# Mutations in a minibinder against SecB

The target was the protein-export protein SecB from Alphaproteobacteria.

Target sequence: MDVQAKIITQFVRDLSFENPQGPMSFRAQTEKPEIKANIDVKATNQKDTNVFEIELNINIAAIQNEKSVYLIDLKYVGIFEIENLTDDIREPYLLVECPRLIFPFARRIIYDLHADGGLPPLLLDPVNFAKLYQQKKEAKEESIN

Starting binder sequence: NKLSSEELLAIFADEVEEYAKELKKRYDRVKNEGGSMGDYLIQMGAEFYDLIVALAEKYKDDVSKDLEEFYDLEDKMNEIFDEIVKKALQ

Folding the sequences together gives this model.
């Protein structure tokens, strides 16, 4: 029995970009900003369907000289139609494979925002979604025990 | 010393395809032995991440000069791997 998945559509659900100083905040200083990035994944099923929503929630804060220089909050969504998803692969497929397929597009948006914001380029590193999933699964198991 | 984007894509595609052969063997073993396919998918995801990181580090001098080409290469690798995962789950 074959898992068959396709991306029906992808879209930006929410985008917040706060860049009050633009490039001027970096012109007086030569130090690189400290980038704090958080990435979270959420999967939801449209009730009684084989349609799934995968949402990447990406939060970036750039800190320089102990001040926030800019902020990005992005919710990027992929809508998937997935056939033959069995119980044992459901969570790993939705929370490891699906995010991997849409992350490059979210990464492009983040990169383009830096370019449009007159900021030093930021190309997000690849994300280990398998590790992220395992860490969240282990945290839930520890809280139950 | 410098590789074109087409040469890099060919190298990355070959590496992913060689990895795919190993994945298929492991899939067949897990399926035949009644193992967890969910755990297999988690392992595949982690190993593919390691492959991407290893390739990016190995060719960093060739890739870092053109960020658009890096996006294109990673996108192609993801497409190849997606097809492999779908076949492995058959």
């Amino acid at each position: 029995m074959d898992v068959q998945a396709k991306i029906i559509t992808q879209f930006v659900r929410d985008l917040s970009f706060e860049n009050p100083q633009g490039p001027m905040s970096f012109r007086a200083q030569t130090e690189k900003p400290e980038i704090k990035a958080n990435i979270d994944v959420k999967a939801t099923n449209q009730k009684d369907t084989n349609v799934f929503e995968i949402e990447l929630n990406i939060n970036i804060a750039a800190i320089q000289n102990e001040k926030s220089v800019y902020l990005i909050d992005l919710k990027y969504v992929g809508i998937f139609e997935i056939e033959n998803l069995t119980d044992d692969i459901r969570e790993p497929y939705l929370l490891v494979e699906c995010p991997r397929l849409i992350f490059p597009f979210a990464r492009r948006i983040i990169y383009d925002l830096h370019a449009d914001g007159g900021l030093p380029p930021l190309l997000l590193d690849p994300v280990n979604f398998a590790k992220l999933y395992q860490q969240k699964k282990e945290a839930k198991e520890e809280s139950i025990n | 010393n410098k590789l074109s984007s087409e040469e890099l894509l060919a190298i990355f595609a070959d590496e992913v395809e060689e990895y795919a052969k190993e994945l298929k063997k492991r899939y067949d073993r897990v399926k035949n032995e009644g193992g967890s396919m969910g755990d297999y998918l988690i392992q595949m995801g982690a190993e593919f991440y390691d492959l991407i990181v290893a390739l990016a580090e190995k060719y960093k001098d060739d890739v870092s000069k053109d960020l658009e080409e890096f996006y294109d290469l990673e996108d192609k690798m993801n497409e190849i791997f997606d097809e492999i995962v779908k076949k492995a789950l058959q």

All structures and effects on binding below are a prediction model's estimates, presumably reasonable but not measured.

## I42V + L67I

The mutant I42V + L67I came out ahead of the starting binder in the prediction and became the baseline. On binder helix 2, Val42 kept isoleucine's contacts with target Pro92, Tyr133 and Gln134 and added Ala130. On helix 3, Ile67 stayed against target Leu123 but left Tyr111. Target Arg108 also switched salt-bridge partners, from binder Glu68 to Asp75. This mutant alone could not separate the two mutations' effects.

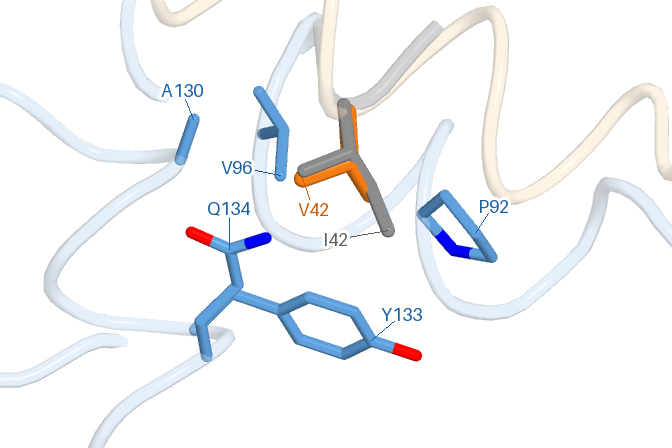
I42V near target Pro92, Ala130, Tyr133 and Gln134, with the old side chain gray, the new one orange and target residues blue. Only one of the repeated predictions is pictured each time, with dashes for its possible hydrogen bonds; the text counts only contacts that most of the models share.

## F81H

F81H was predicted to be neutral and was not kept. Like phenylalanine, histidine on helix 3 rested against target Arg100, and it added a hydrogen bond to Glu97. Losing the bridge from binder Asp75 to target Arg108 may have offset that gain.

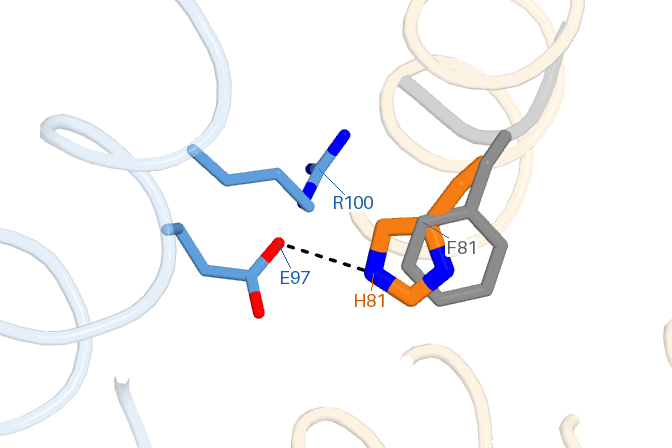
F81H beside target Glu97 and Arg100.

## E68Q + E74R

Computed binding went down with E68Q + E74R. In the baseline's helix 3, Glu68 had no consistent partner, while Glu74 paired with target Arg107. The mutant could not be placed reliably, so its contacts were unknown. Repulsion between two arginines was a plausible cause, though neither mutation was isolated.

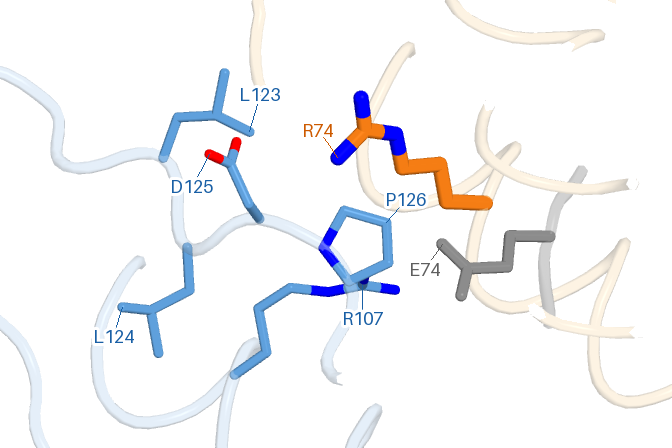
E74R with target Arg107 and the loop from Leu123 to Pro126.

## M44A

M44A left computed binding about level, and the baseline stood. Neither side chain at this helix 2 position held a lasting contact with SecB. A new hydrogen bond from binder Gln90 to target Asp2 brought no evident benefit.

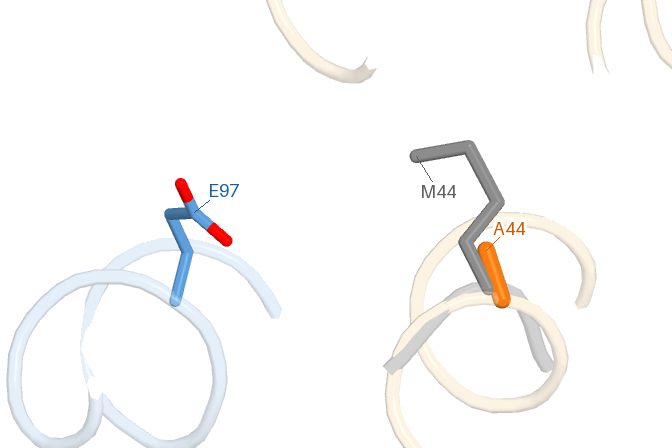
M44A near target Glu97.

## F48R

F48R was computed to be strongly favorable and was carried forward. Arginine on helix 2 lay against target Arg100, as phenylalanine had, despite their like charges. Binder Met37 gained contact with target Ile89, while binder Asp75, Phe81 and Asp82 lost contacts. The target's nearby Glu97 may have favored a positive charge, but no salt bridge to it appeared here, so the contacts left the large gain unexplained.

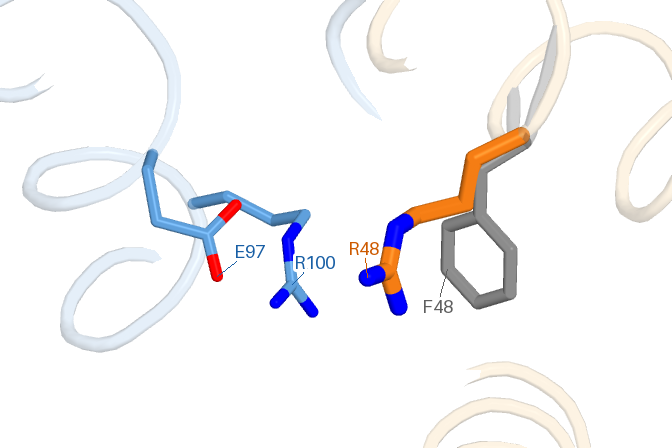
F48R beside target Glu97 and Arg100.

## Y49W

Y49W came out behind in the prediction. Tryptophan on helix 2 covered the same target loop residues as tyrosine, Pro126, Val127 and Asn128, and added a hydrogen bond to the Pro126 backbone. These contacts did not account for the decline.

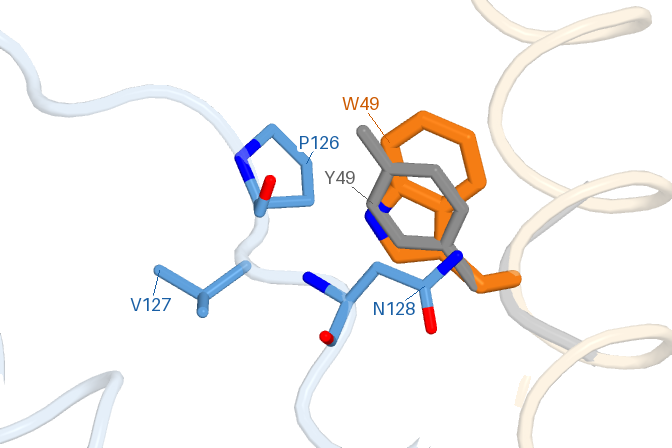
Y49W against target Pro126, Val127 and Asn128.

## Y40F

Computed binding went up with Y40F, which joined the baseline. Neither ring at this helix 2 position steadily touched SecB, so removing the hydroxyl presumably acted indirectly. Neighboring binder Asp39 gained a salt bridge to target Lys137, while binder Tyr71 stopped packing against target Arg108.

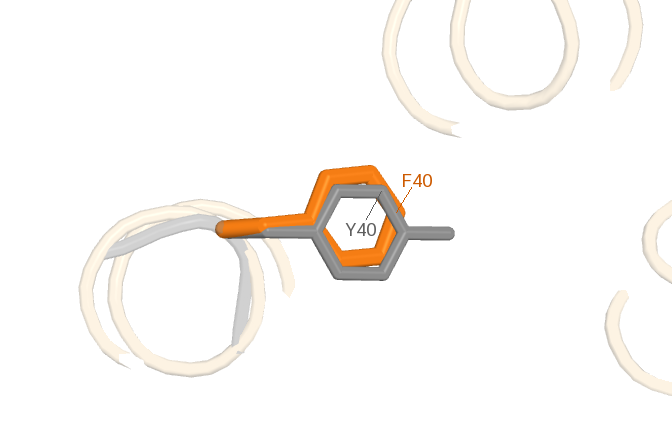
Y40F, with no target residue close enough to draw.

## I67L

I67L, restoring the starting residue, was predicted to be deleterious. Both isomers touched target Arg108, Tyr111 and Leu123 in this background. With leucine, however, binder Tyr71 lost hydrogen bonds to target Pro104 and Arg107, and binder Asp39 lost its bridge, although binder Arg48 gained one to target Glu97. Isoleucine's branching nearer the backbone may have seated helix 3 better.

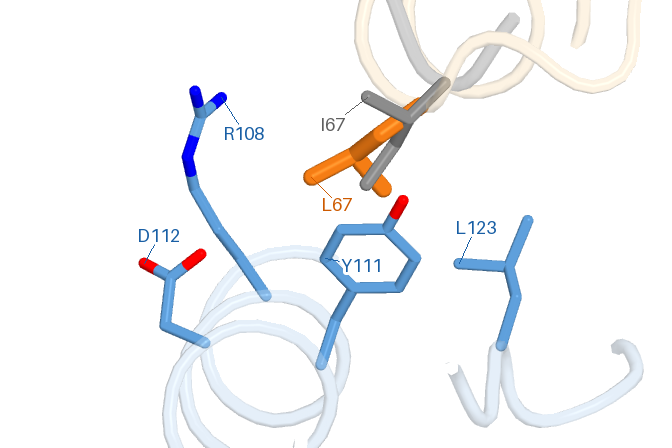
I67L among target Arg108, Tyr111 and Leu123.

## I67D

I67D was computed to be unfavorable. Aspartate gave up isoleucine's contacts with target Arg108 and Tyr111 and only grazed Leu123. Among other shifts, binder Glu68 lost the bridge to target Arg108 that it had regained in the baseline. A short, charged side chain probably suited this largely nonpolar patch poorly.

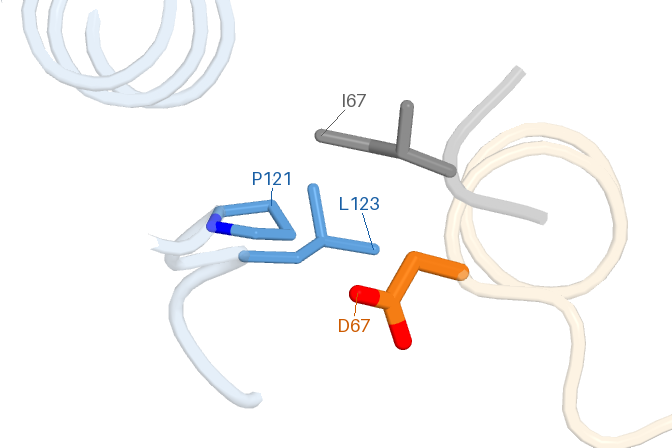
I67D near target Pro121 and Leu123, with the old binder laid onto the new pose.

## Y71G

Y71G made little difference to predicted binding and was not adopted. Tyrosine on helix 3 had lain against target Pro104 and Arg107, hydrogen bonding to Arg107 and the backbones of Pro104 and Arg108. Glycine kept none of this, while binder Phe70 reached target Pro126. Either that compensated, or the tyrosine contributed less than its contacts suggested.

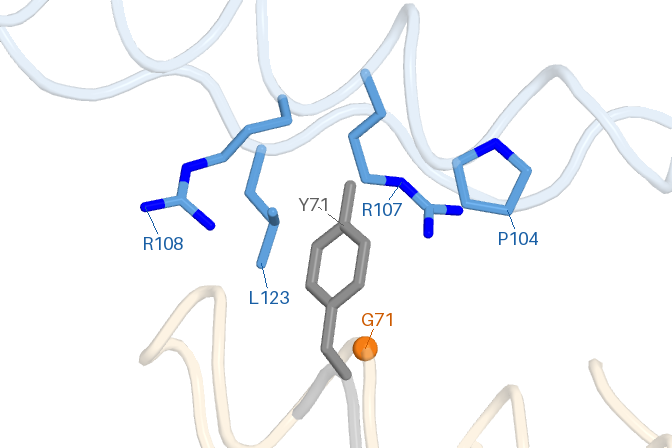
Y71G beside target Pro104, Arg107 and Arg108.

## R48Q

With R48Q, computed binding fell sharply. Glutamine stayed against target Arg100 and replaced the like-charge pairing with a hydrogen bond, seemingly a good trade. However, binder Asp82 now sat near the similarly negative target Glu97, and binder Ile67 lost target Arg108. Since phenylalanine and glutamine both trailed arginine badly, positive charge probably mattered here.

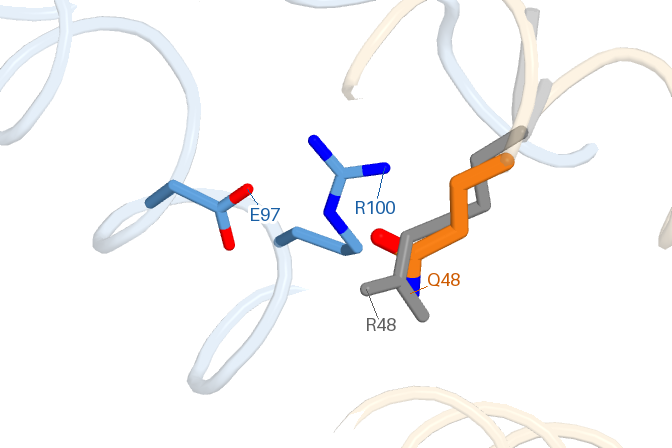
R48Q beside target Glu97 and Arg100.

## I67E

The prediction put I67E behind the baseline. Glutamate, longer than aspartate, still reached target Tyr111 and Leu123 but lost Arg108, and binder Tyr71 lost its hydrogen bonds to target Pro104 and Arg107. Together with the other substitutions here, this suggested a preference for both nonpolar character and isoleucine's shape.

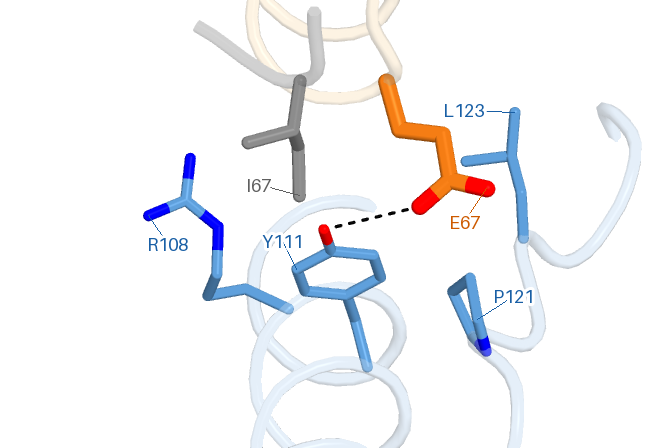
I67E among target Arg108, Tyr111, Pro121 and Leu123.

## V42L + E74K

V42L + E74K was predicted to be strongly deleterious. Leucine kept target Pro92 and Tyr133 but lost Ala130 and Gln134. Lysine gave up glutamate's bridge to target Arg107 and lay against Pro126 instead. Poorer fit, charge reversal or both could have been responsible.

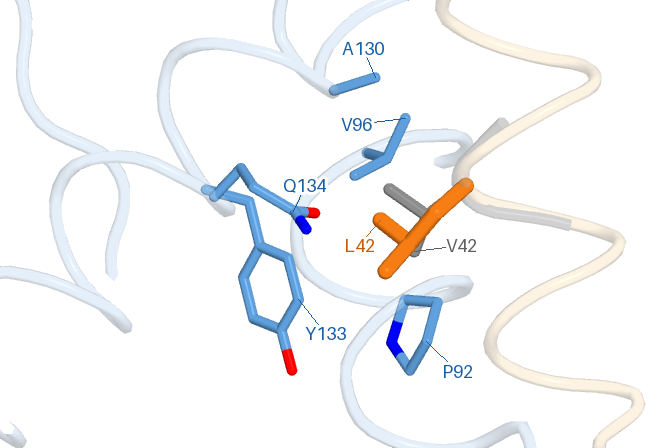
V42L near target Pro92, Ala130, Tyr133 and Gln134.

## G38A + Y49F

G38A + Y49F lowered computed binding. On helix 2, alanine only brushed target Asp88, Ile89 and Pro92, as glycine had, and phenylalanine kept tyrosine's loop contacts. Losses came elsewhere, including binder Leu41 with target Met1 and binder Ile67 with target Arg108. Neither mutation could be singled out.

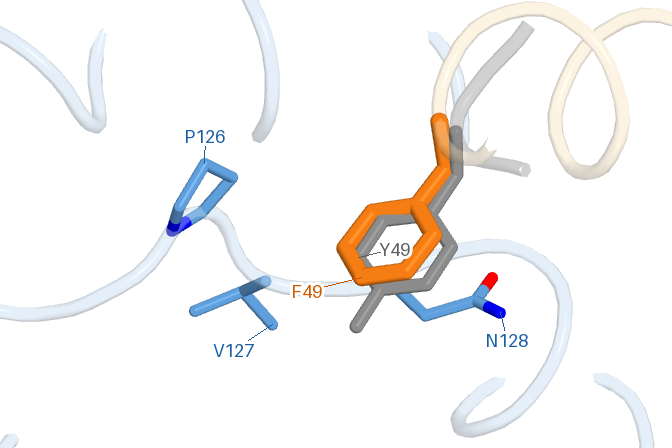
Y49F against target Pro126, Val127 and Asn128.

## L41Y

L41Y was computed to be unfavorable. Leucine on helix 2 had nestled among target Met1, Ile89, Pro92 and Tyr93, whereas tyrosine touched only Ile89. Its larger, rigid, polar-tipped ring probably fitted this hydrophobic patch less well.

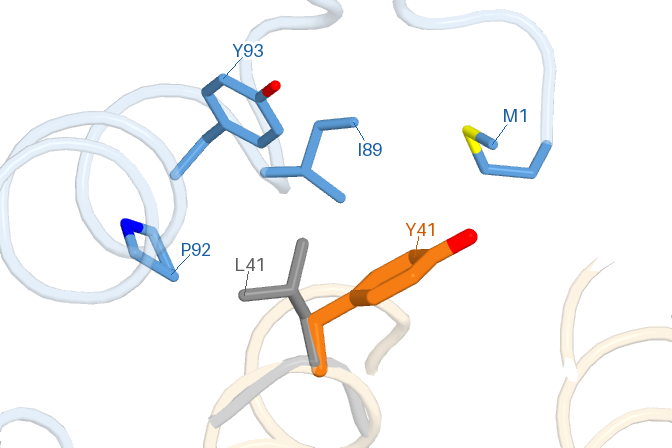
L41Y with target Met1, Ile89, Pro92 and Tyr93.

## E68R

E68R fell behind in the prediction. Glutamate had formed a salt bridge with target Arg108, but arginine found no stable partner, as might be expected from charge repulsion. Nearby, binder Ile67 also lost contact with target Arg108.

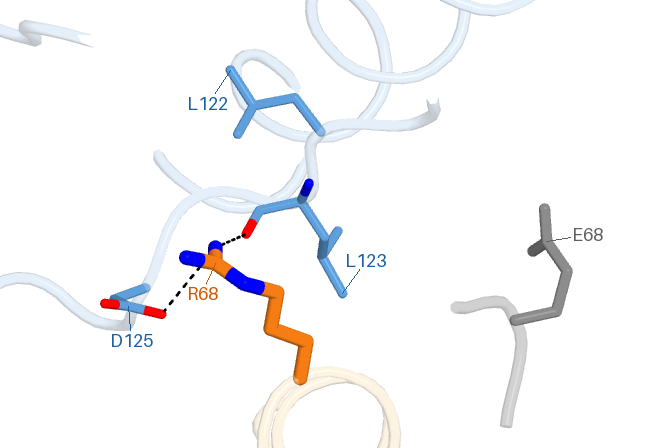
E68R near target Leu122, Leu123 and Asp125, with the old binder laid onto the new pose.

## A56F

A56F was predicted to be beneficial and was kept. Alanine on helix 2 had made no lasting contact, whereas phenylalanine reached target Pro126, as did binder Val53. Binder Ile67 gained target Pro121 and Leu122 while losing Arg108. Aromatic rings pack well against proline, and better coverage of this loop probably outweighed the losses, which included binder Asp39's bridge.

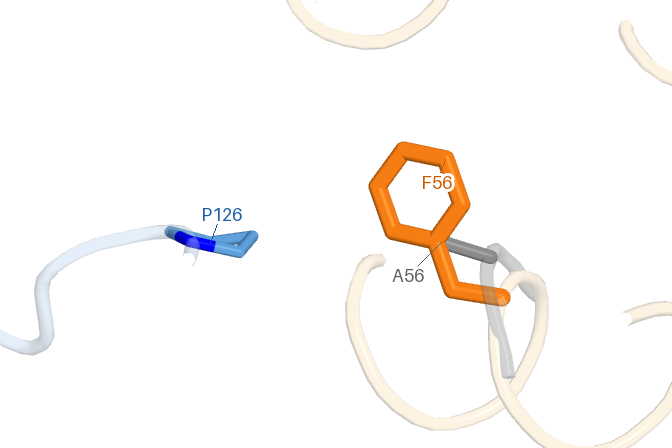
A56F beside target Pro126.

## The final design

The best design combined Y40F + I42V + F48R + A56F + L67I. It came out far ahead of the start in the prediction, with a confidently modelled interface.

Final binder sequence: NKLSSEELLAIFADEVEEYAKELKKRYDRVKNEGGSMGDFLVQMGAERYDLIVALFEKYKDDVSKDIEEFYDLEDKMNEIFDEIVKKALQ

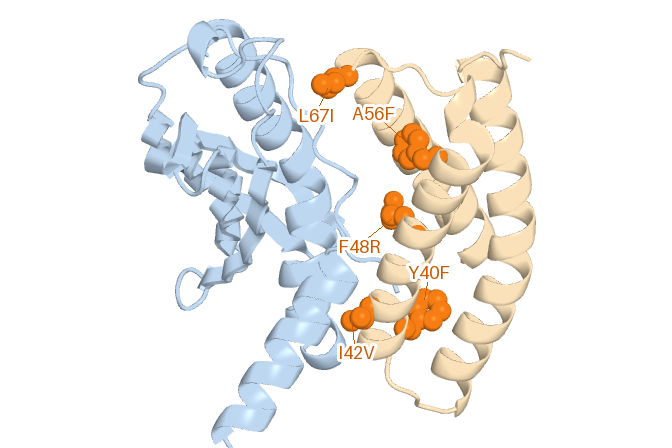
The final complex, with the target pale blue, the binder pale orange and side chains that differ from the start as orange spheres.

## What SecB wants from a binder

The predictions favored two largely nonpolar contact regions. In one, binder Leu41 and Val42 covered target Ile89, Pro92, Tyr93 and Tyr133, where modest aliphatic side chains seemed to fit. In the other, binder Tyr49, Val53, Phe56, Ile67 and Phe70 covered the target loop from Pro121 to Asn128, with tyrosine preferred at 49, phenylalanine at 56 and isoleucine at 67.

They also favored matching charges. Arginine at binder position 48 gave the largest predicted gain and, in the final model, bridged to target Glu97 while lying against Arg100. Acidic binder residues at 68, 74, 75 and 82 paired with target Arg108, Arg107 or Arg100.

The predictions disfavored binder tyrosine at 41, tryptophan at 49, leucine or an acid at 67, and the uncharged residues tried at 48. Positive charge fared poorly at 68 and probably at 74, which was changed only in double mutants. Hydrogen bonds alone were a weak guide: adding one at 48, 49 or 81 brought no computed gain, and removing those of binder Tyr71 cost little.